# Design review: a nanobody against a bacterial winged helix-turn-helix transcriptional regulator

Target sequence: MSEWTFLTNHARVLMQLANQSQITARDLSSLIGITERSVRSIIADLEAEGYIEKLKEGRRVNYKIHTKLPFRHPTQKDHSIEKLLKALGCKPAK

Starting nanobody, numbered sequentially along the chain: DVQLQASGGGSVQAGGSLRLSCVASQNLDRFRTLGWYRQVPGSQRERVALIVYDHLIYAGSVEGRFTISRDNAKNSIYLQMNNLKPEDSAVYYCRARDNIDYWGQGTQVTVSS

Backbone model:
């Protein structure tokens, strides 16, 4: 028996950052059910591709999402990640 | 198999302009992401500007002053830097990415007030 879900952990991290722009890696780890190391690796991937930007606000990190960027896979490259976020009820800060 | 050659750095007074160039040994269409980063000694390399397919992204500190562009015929990526400030002083690195990152050797920009 195989068990699968529709979304990758990269998508789950992106959605959580869109919903809580100041969420910690610790909280993400608990919510998604992966290690903090995996969360930090995913955040690094998202930054490297330009999907998120870390912004410092005092002692807290605030994440900006570049929602107009397209999906990475060629089959969806004509659609922005904003469509994913809106479809799942995420409301990223500007 | 991919080589990036950065150039165009130099010394300039605050308010001045510089244009950085980065020549790739491969056609730029190979890469999903092209960009410029900068680094001062003792700090991590920071993103300055990206091209992701046909979308442009700028760091807030340079938006309105810097323009990233590409010329596929010359396999070149450019960074036009206007209204330079002393805090823009850094080594600037170009980047090209498909599934792994390729980096240029860096070019020094020094802005004096």
């Amino acid at each position: 028996m195989s068990e699968w879900t529709f979304l990758t952990n990269h998508a789950r991290v992106l959605m959580q950052l869109a919903n809580q722009s100041q969420i910690t890696a610790r909280d993400l780890s608990s919510l998604i059910g992966i290690t903090e190391r995996s969360v930090r690796s995913i955040i690094a991937d998202l930054e490297a591709e330009g999907y998120i930007e870390k912004l410092k606000e005092g002692r807290r990190v605030n994440y900006k999402i570049h929602t107009k960027l397209p999906f990475r896979h060629p089959t969806q490259k004509d659609h922005s990640i904003e469509k994913l976020l809106k479809a799942l009820g995420c409301k990223p800060a500007k | 198999d991919v080589q990036l050659q950065a150039s165009g750095g130099g010394s300039v007074q605050a308010g001045g302009s510089l244009r950085l160039s980065c020549v790739a040994s491969q056609n730029l269409d190979r890469f999903r992401t092209l960009g410029w980063y900068r680094q001062v000694p003792g700090s991590q390399r920071e993103r300055v500007a990206l091209i992701v397919y046909d979308h442009l992204i700028y760091a807030g500190s340079v938006e309105g002053r810097f323009t990233i562009s590409r010329d596929n015929a010359k396999n070149s990526i450019y960074l036009q830097m206007n209204n330079l400030k002393p805090e823009d002083s850094a080594v600037y690195y170009c980047r090209a990415r498909d599934n792994i990152d390729y980096w240029g050797q860096g070019t020094q920009v020094t802005v004096s007030s």

None of these binders was made or assayed, so all structures and effects on binding are predictions.

## Design 1: I57V

I57V, in CDR2, was predicted to leave binding about the same. Valine lay against target H66 and L69 as isoleucine had, suggesting that the extra carbon contributed little. The starting sequence remained the working design.

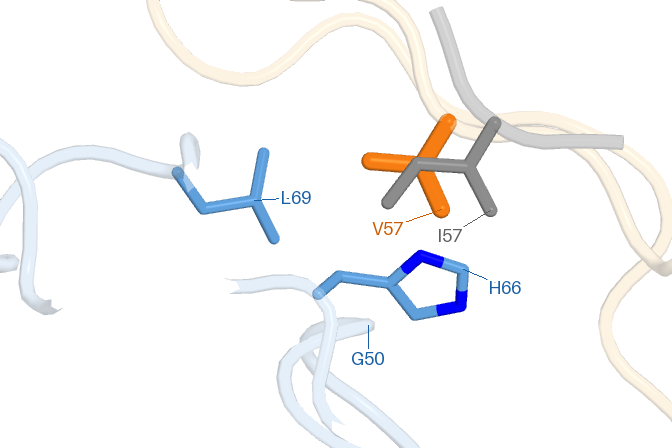
I57V near target G50, H66 and L69, with the old side chain in gray, the new one in orange and target residues in blue. Each close-up shows one of several predicted models, with close polar atoms joined by dashes; the text goes by what most predictions agree on, which may be fewer bonds.

## Design 2: T33K and N99Q

Together, T33K in CDR1 and N99Q in CDR3 were computed to be unfavorable. T33 had only grazed target A48 and E49, and N99 had been at the edge of target R72. Lysine might have paired with E49, but no reliable complex emerged to show what either longer side chain did. Both mutations were dropped.

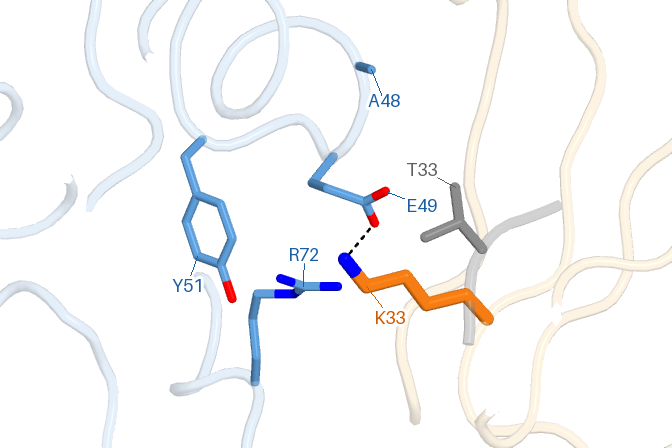
T33K with target A48, E49, Y51 and R72.

## Design 3: T33Y

T33Y was expected to reduce affinity and was discarded. Replacing the threonine beside target A48 and E49 with an aromatic ring left the binder's placement uncertain. With the lysine result, this suggested little room for a large side chain at position 33.

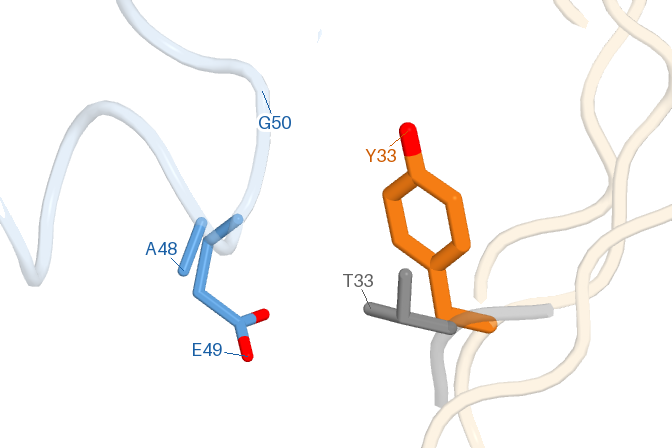
T33Y beside target A48, E49 and G50.

## Design 4: A59G

The CDR2 mutation A59G was computed to be roughly neutral. Alanine and glycine both made only glancing contact with target E53, so the methyl group appeared to matter little. The working design kept A59.

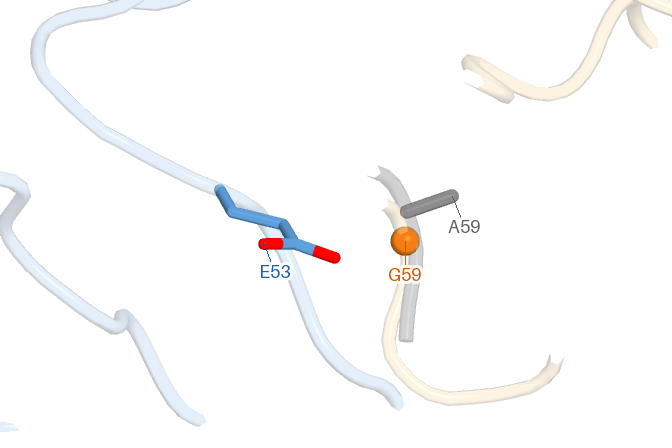
A59G next to target E53.

## Design 5: Y53A and I57R

Combining Y53A and I57R in CDR2 was predicted to impair binding severely. Y53 had rested on target P70 and hydrogen-bonded to the backbone of R72, while I57 had covered target H66 and L69. The pair removed a ring and brought a long, charged side chain to a partly nonpolar patch. Without a dependable pose, neither could be singled out, and neither was kept.

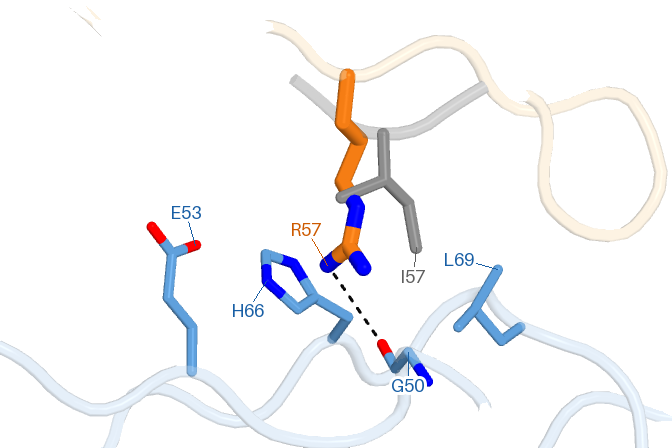
I57R with target G50, E53, H66 and L69.

## Design 6: Y53G and N99D

Y53G with N99D left the expected affinity essentially unchanged. Glycine gave up the tyrosine's contacts with target P70 and R72, and binder H55 also came away from P70. D99, however, formed a salt bridge with target R72, despite lying near the like-charged E49. That bridge may have offset the lost ring, though the mutations were not examined separately. The working design stayed as it was.

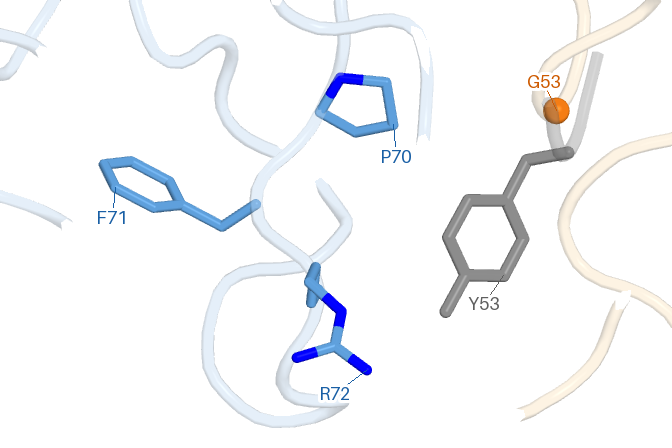
Y53G near target P70, F71 and R72.

## Design 7: R32W and R97Q

R32W in CDR1 and R97Q in CDR3 were together predicted to improve binding. R32 had placed a positive charge near target R72; tryptophan removed it and laid a broad ring against target H73 and P74. Q97 gave up the arginine's packing and salt bridge with target E49, merely brushing E49 and R72.

Elsewhere, binder Y37 gained packing and a backbone hydrogen bond at target A48, and binder R47 met target G50. Binder R95 lost its bond to the A48 backbone, and H55 left target K68. Relief of repulsion and the new aromatic contact offered a plausible explanation, but neither mutation was isolated. Both entered the working design.

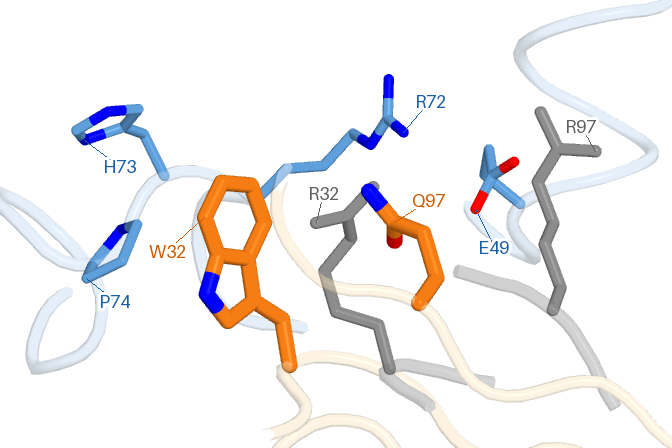
R32W and R97Q with target E49, R72, H73 and P74.

## Design 8: A59Y and Q97Y

The pair A59Y and Q97Y was computed to be strongly unfavorable. A59 had made little contact with target E53, and Q97 little with E49 and R72. With tyrosines at both sites, the complex could not be modelled reliably. One or both rings may have crowded the interface, and the pair was set aside.

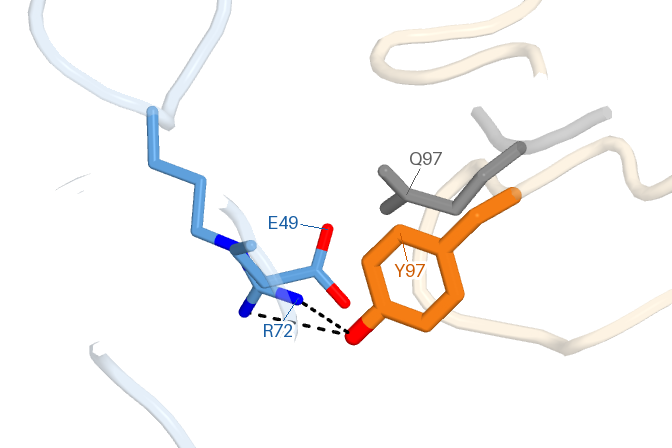
Q97Y near target E49 and R72.

## Design 9: L50I and Y53H

Affinity was expected to fall sharply with L50I and Y53H, both in CDR2. L50 had leaned on target E49, while Y53 touched target P70 and K77 and bonded to the R72 backbone. Although conservative on paper, the mutations moved a branch closer to the main chain and shortened an aromatic side chain. No trustworthy pose showed which mattered, and both were rejected.

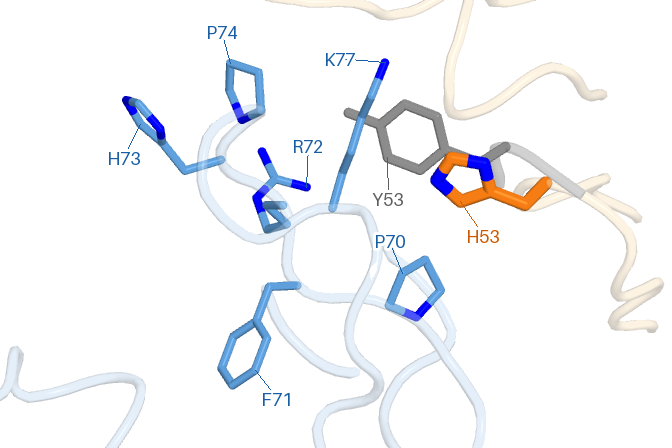
Y53H with target P70, F71, R72, H73, P74 and K77.

## Design 10: I57N

I57N was predicted to improve binding greatly. Isoleucine had made nonpolar contact with target H66 and L69. Asparagine kept L69, exchanged H66 for G50, and hydrogen-bonded to the G50 backbone. Glycine leaves its main chain accessible, and a short amide can bond there without introducing charge. This probably explained why asparagine helped where the similarly sized valine had not. N57 joined W32 and Q97 in the working design.

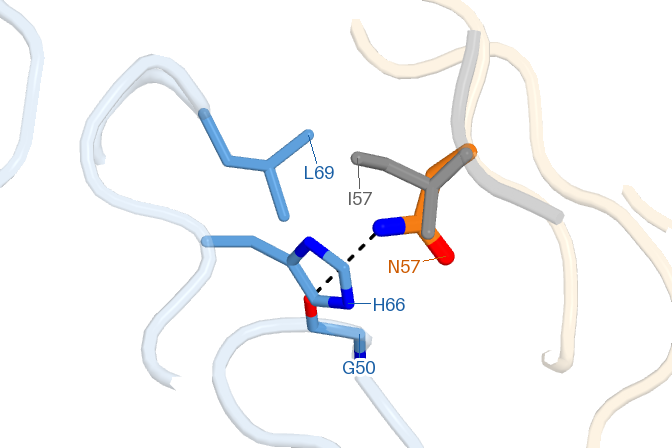
I57N beside target G50, H66 and L69.

## Design 11: Y53Q

On its own, Y53Q was computed to be highly unfavorable. In the updated working design, Y53 lay against target R72 and K77 and bonded to the R72 backbone. Glutamine instead touched P70 and bonded to the K77 backbone. Binder W32 lost target H73, and binder H55 shifted from P70 to K68. The tyrosine therefore seemed to support neighboring contacts as well as its own, and it was retained.

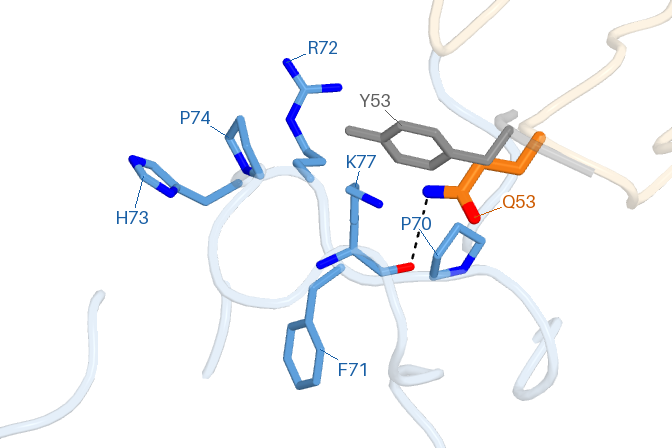
Y53Q among target P70, F71, R72, H73, P74 and K77.

## Design 12: N57D and R95Y

N57D, together with R95Y in CDR3, was expected to reduce affinity drastically, and the variant had no well-defined pose. Aspartate lacks the amide hydrogens with which N57 probably bonded to the target G50 backbone. Tyrosine could not reproduce the salt bridge from R95 to target E49, although it removed a like charge near R72. Either loss could have been responsible, and neither mutation was adopted.

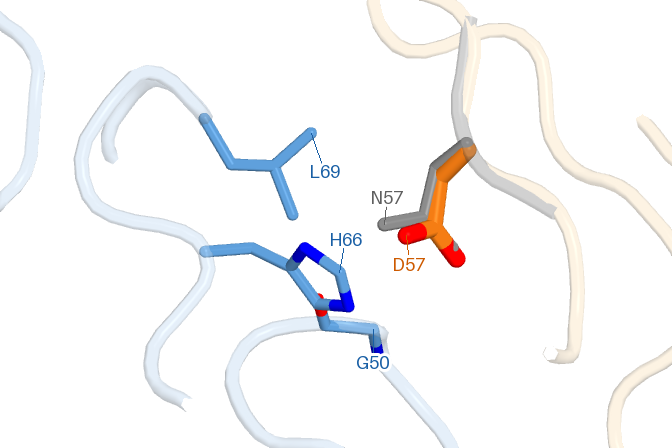
N57D near target G50, H66 and L69, with the variant laid onto the earlier design's pose.

## Design 13: W32F and H55Y

A large impairment of binding was predicted for W32F with the CDR2 mutation H55Y. Phenylalanine kept the tryptophan's contact with target P74 but did not reach H73. Y55 kept the histidine's contact with target P70 and added K68, while binder Y53 stopped packing against R72. Reduced coverage of the target's R72–P74 loop may have outweighed the added contact. The working design was unchanged.

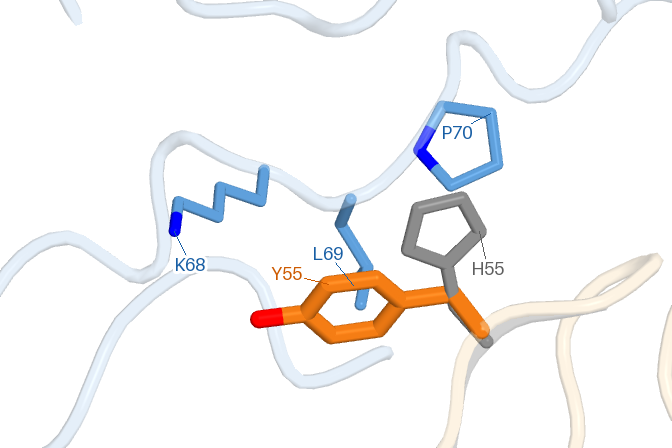
H55Y with target K68, L69 and P70.

## Design 14: W32R and V52I

Restoring arginine through W32R, alongside V52I in CDR2, was computed to be unfavorable. R32 packed against target R72 and bonded to its backbone, but brought back the like charge and abandoned H73 and P74. I52 touched target L69 and P70 just as valine had. The contacts pointed toward position 32 as the cause, without excluding an effect of isoleucine. Neither mutation was carried forward.

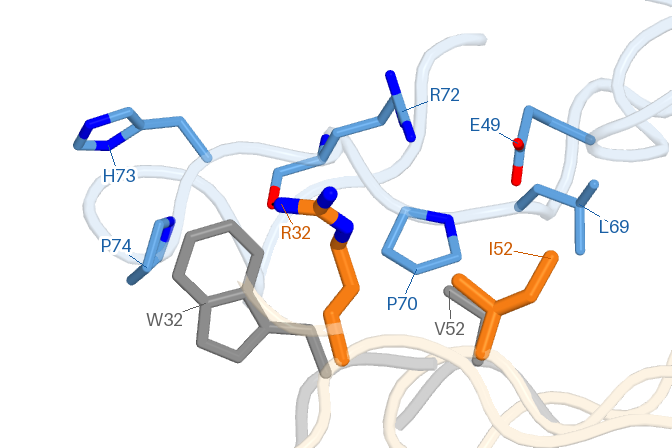
W32R and V52I with target E49, L69, P70, R72, H73 and P74.

## Design 15: V52Y and Q97E

V52Y and Q97E were jointly predicted to impair binding substantially, and the model did not settle on a credible complex. V52 had fitted against target L69 and P70, where tyrosine may have been too bulky. Q97 had skimmed target R72; glutamate could attract that residue but also repel nearby E49. These explanations remained tentative, and the pair was dropped.

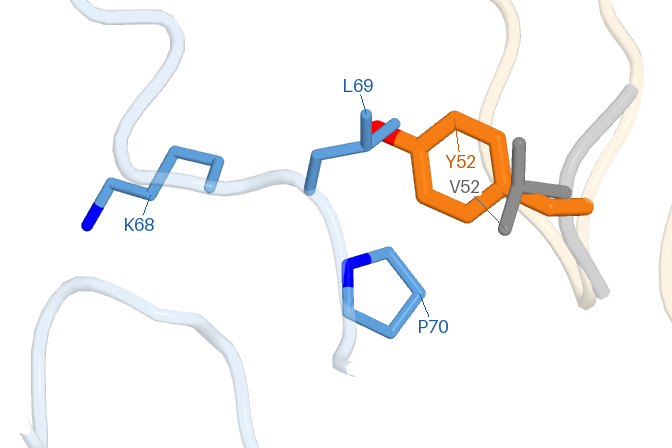
V52Y near target K68, L69 and P70, with the variant superimposed on the earlier design's pose.

## Design 16: W32Y and R95K

W32Y with R95K was expected to lower affinity. Like phenylalanine, Y32 reached target P74 but missed H73, and binder Y53 again lost its packing on R72. K95 preserved the salt bridge to target E49 and avoided the like charge of R72, though binder D101 now lay near the acidic E49. The pattern suggested that a single ring at position 32 covered too little, but lysine's share was unresolved. W32 and R95 stayed.

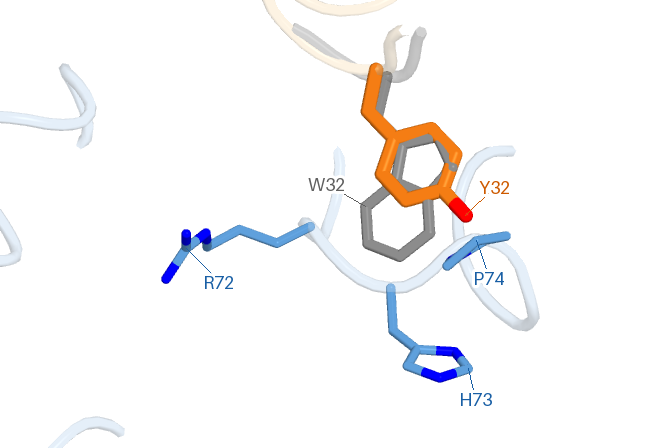
W32Y beside target R72, H73 and P74.

## Design 17: V52T

The single mutation V52T was computed to be unfavorable and was not kept. Threonine has nearly the shape of valine, with a hydroxyl replacing a methyl. It held on to target P70 but lost L69, and binder N57 lost both its packing and its hydrogen bond at target G50. Nonpolar contact at position 52 apparently helped keep CDR2 seated for N57.

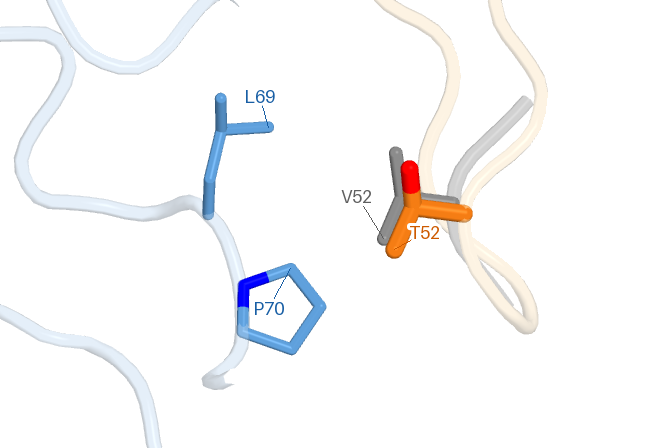
V52T against target L69 and P70.

## Design 18: L50V

Binding was predicted to be greatly impaired by L50V. Where leucine had packed against target E49, the shorter valine only skimmed A48 and E49. Binder V52 lost target L69, and N57 traded its bond to the G50 backbone for one to target H66. New hydrogen bonds from binder T33 to target E49 and from Q97 to R72 did not compensate. Leucine's shape seemed important to the seating of CDR2, consistent with the design containing L50I. The working design kept L50.

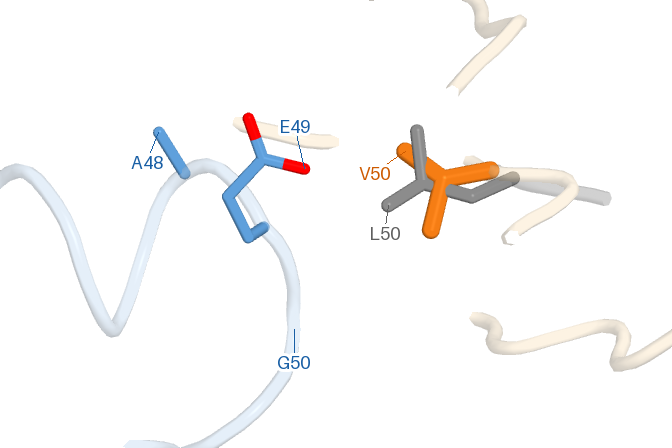
L50V with target A48, E49 and G50.

## Design 19: Y53R

Y53R was expected to reduce affinity sharply and was discarded. Arginine touched target P70 but lost the tyrosine's backbone bond to R72 and its packing on R72 and K77. It also placed a positive charge near K77. As with glutamine, binder W32 lost target H73, suggesting that repulsion added to the cost of removing the ring.

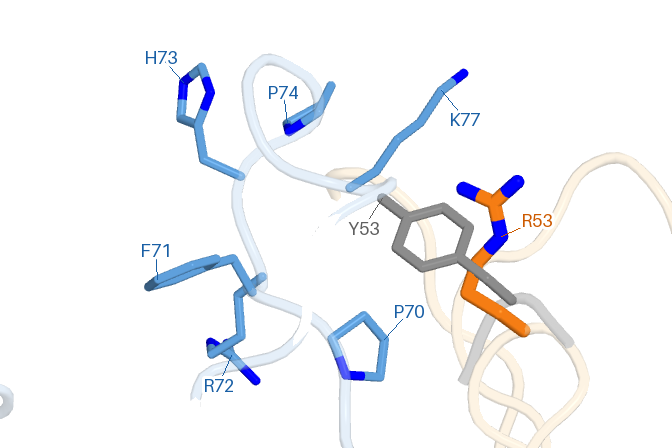
Y53R with target P70, F71, R72, H73, P74 and K77.

## The resulting nanobody

Design 10, carrying R32W, I57N and R97Q, was the best overall. It had a confidently modelled interface and was predicted to bind far better than the starting nanobody.

Final sequence: DVQLQASGGGSVQAGGSLRLSCVASQNLDRFWTLGWYRQVPGSQRERVALIVYDHLNYAGSVEGRFTISRDNAKNSIYLQMNNLKPEDSAVYYCRAQDNIDYWGQGTQVTVSS

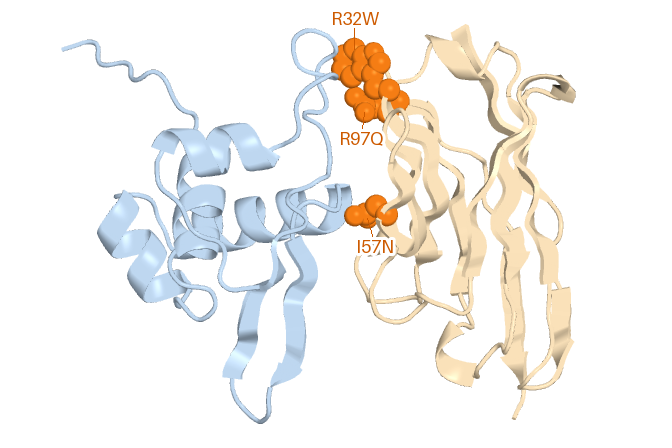
The final complex, with the target in pale blue, the binder in pale orange and side chains that differ from the start as orange spheres.

## What the predictions favored

CDR2 carried much of the interface. The predictions favored a short, neutral amide at binder position 57 to bond with the target G50 backbone, leucine at 50 against target E49, and a compact nonpolar residue at 52 against L69 and P70. Binder H55 also rested on P70. Shortening L50 or making V52 polar cost the N57 bond and was predicted to impair binding.

The target's R72–K77 loop favored broad aromatic side chains: tryptophan at binder position 32 to span H73 and P74, and tyrosine at 53 against R72 and K77. The case for tryptophan rested on paired mutations. Loss of the tyrosine was tolerated only when glycine came with N99D, in the starting sequence.

Around these, binder R95 paired with target E49, while Q97 stayed at the margin. In the framework, Y37 bonded to the target A48 backbone, R47 bonded to the E47 backbone and paired with E53, and the G60 backbone also bonded to E53. These framework residues were never varied.

The predictions argued against positive charge at binder position 53 and bulk at 33. Less certainly, because the mutations came in pairs, they disfavored arginine or smaller rings at 32, charge at 57, and tyrosine at 52, 55, 59, 95 or 97. Added hydrogen bonds elsewhere did not make up for disturbing the fit of CDR2.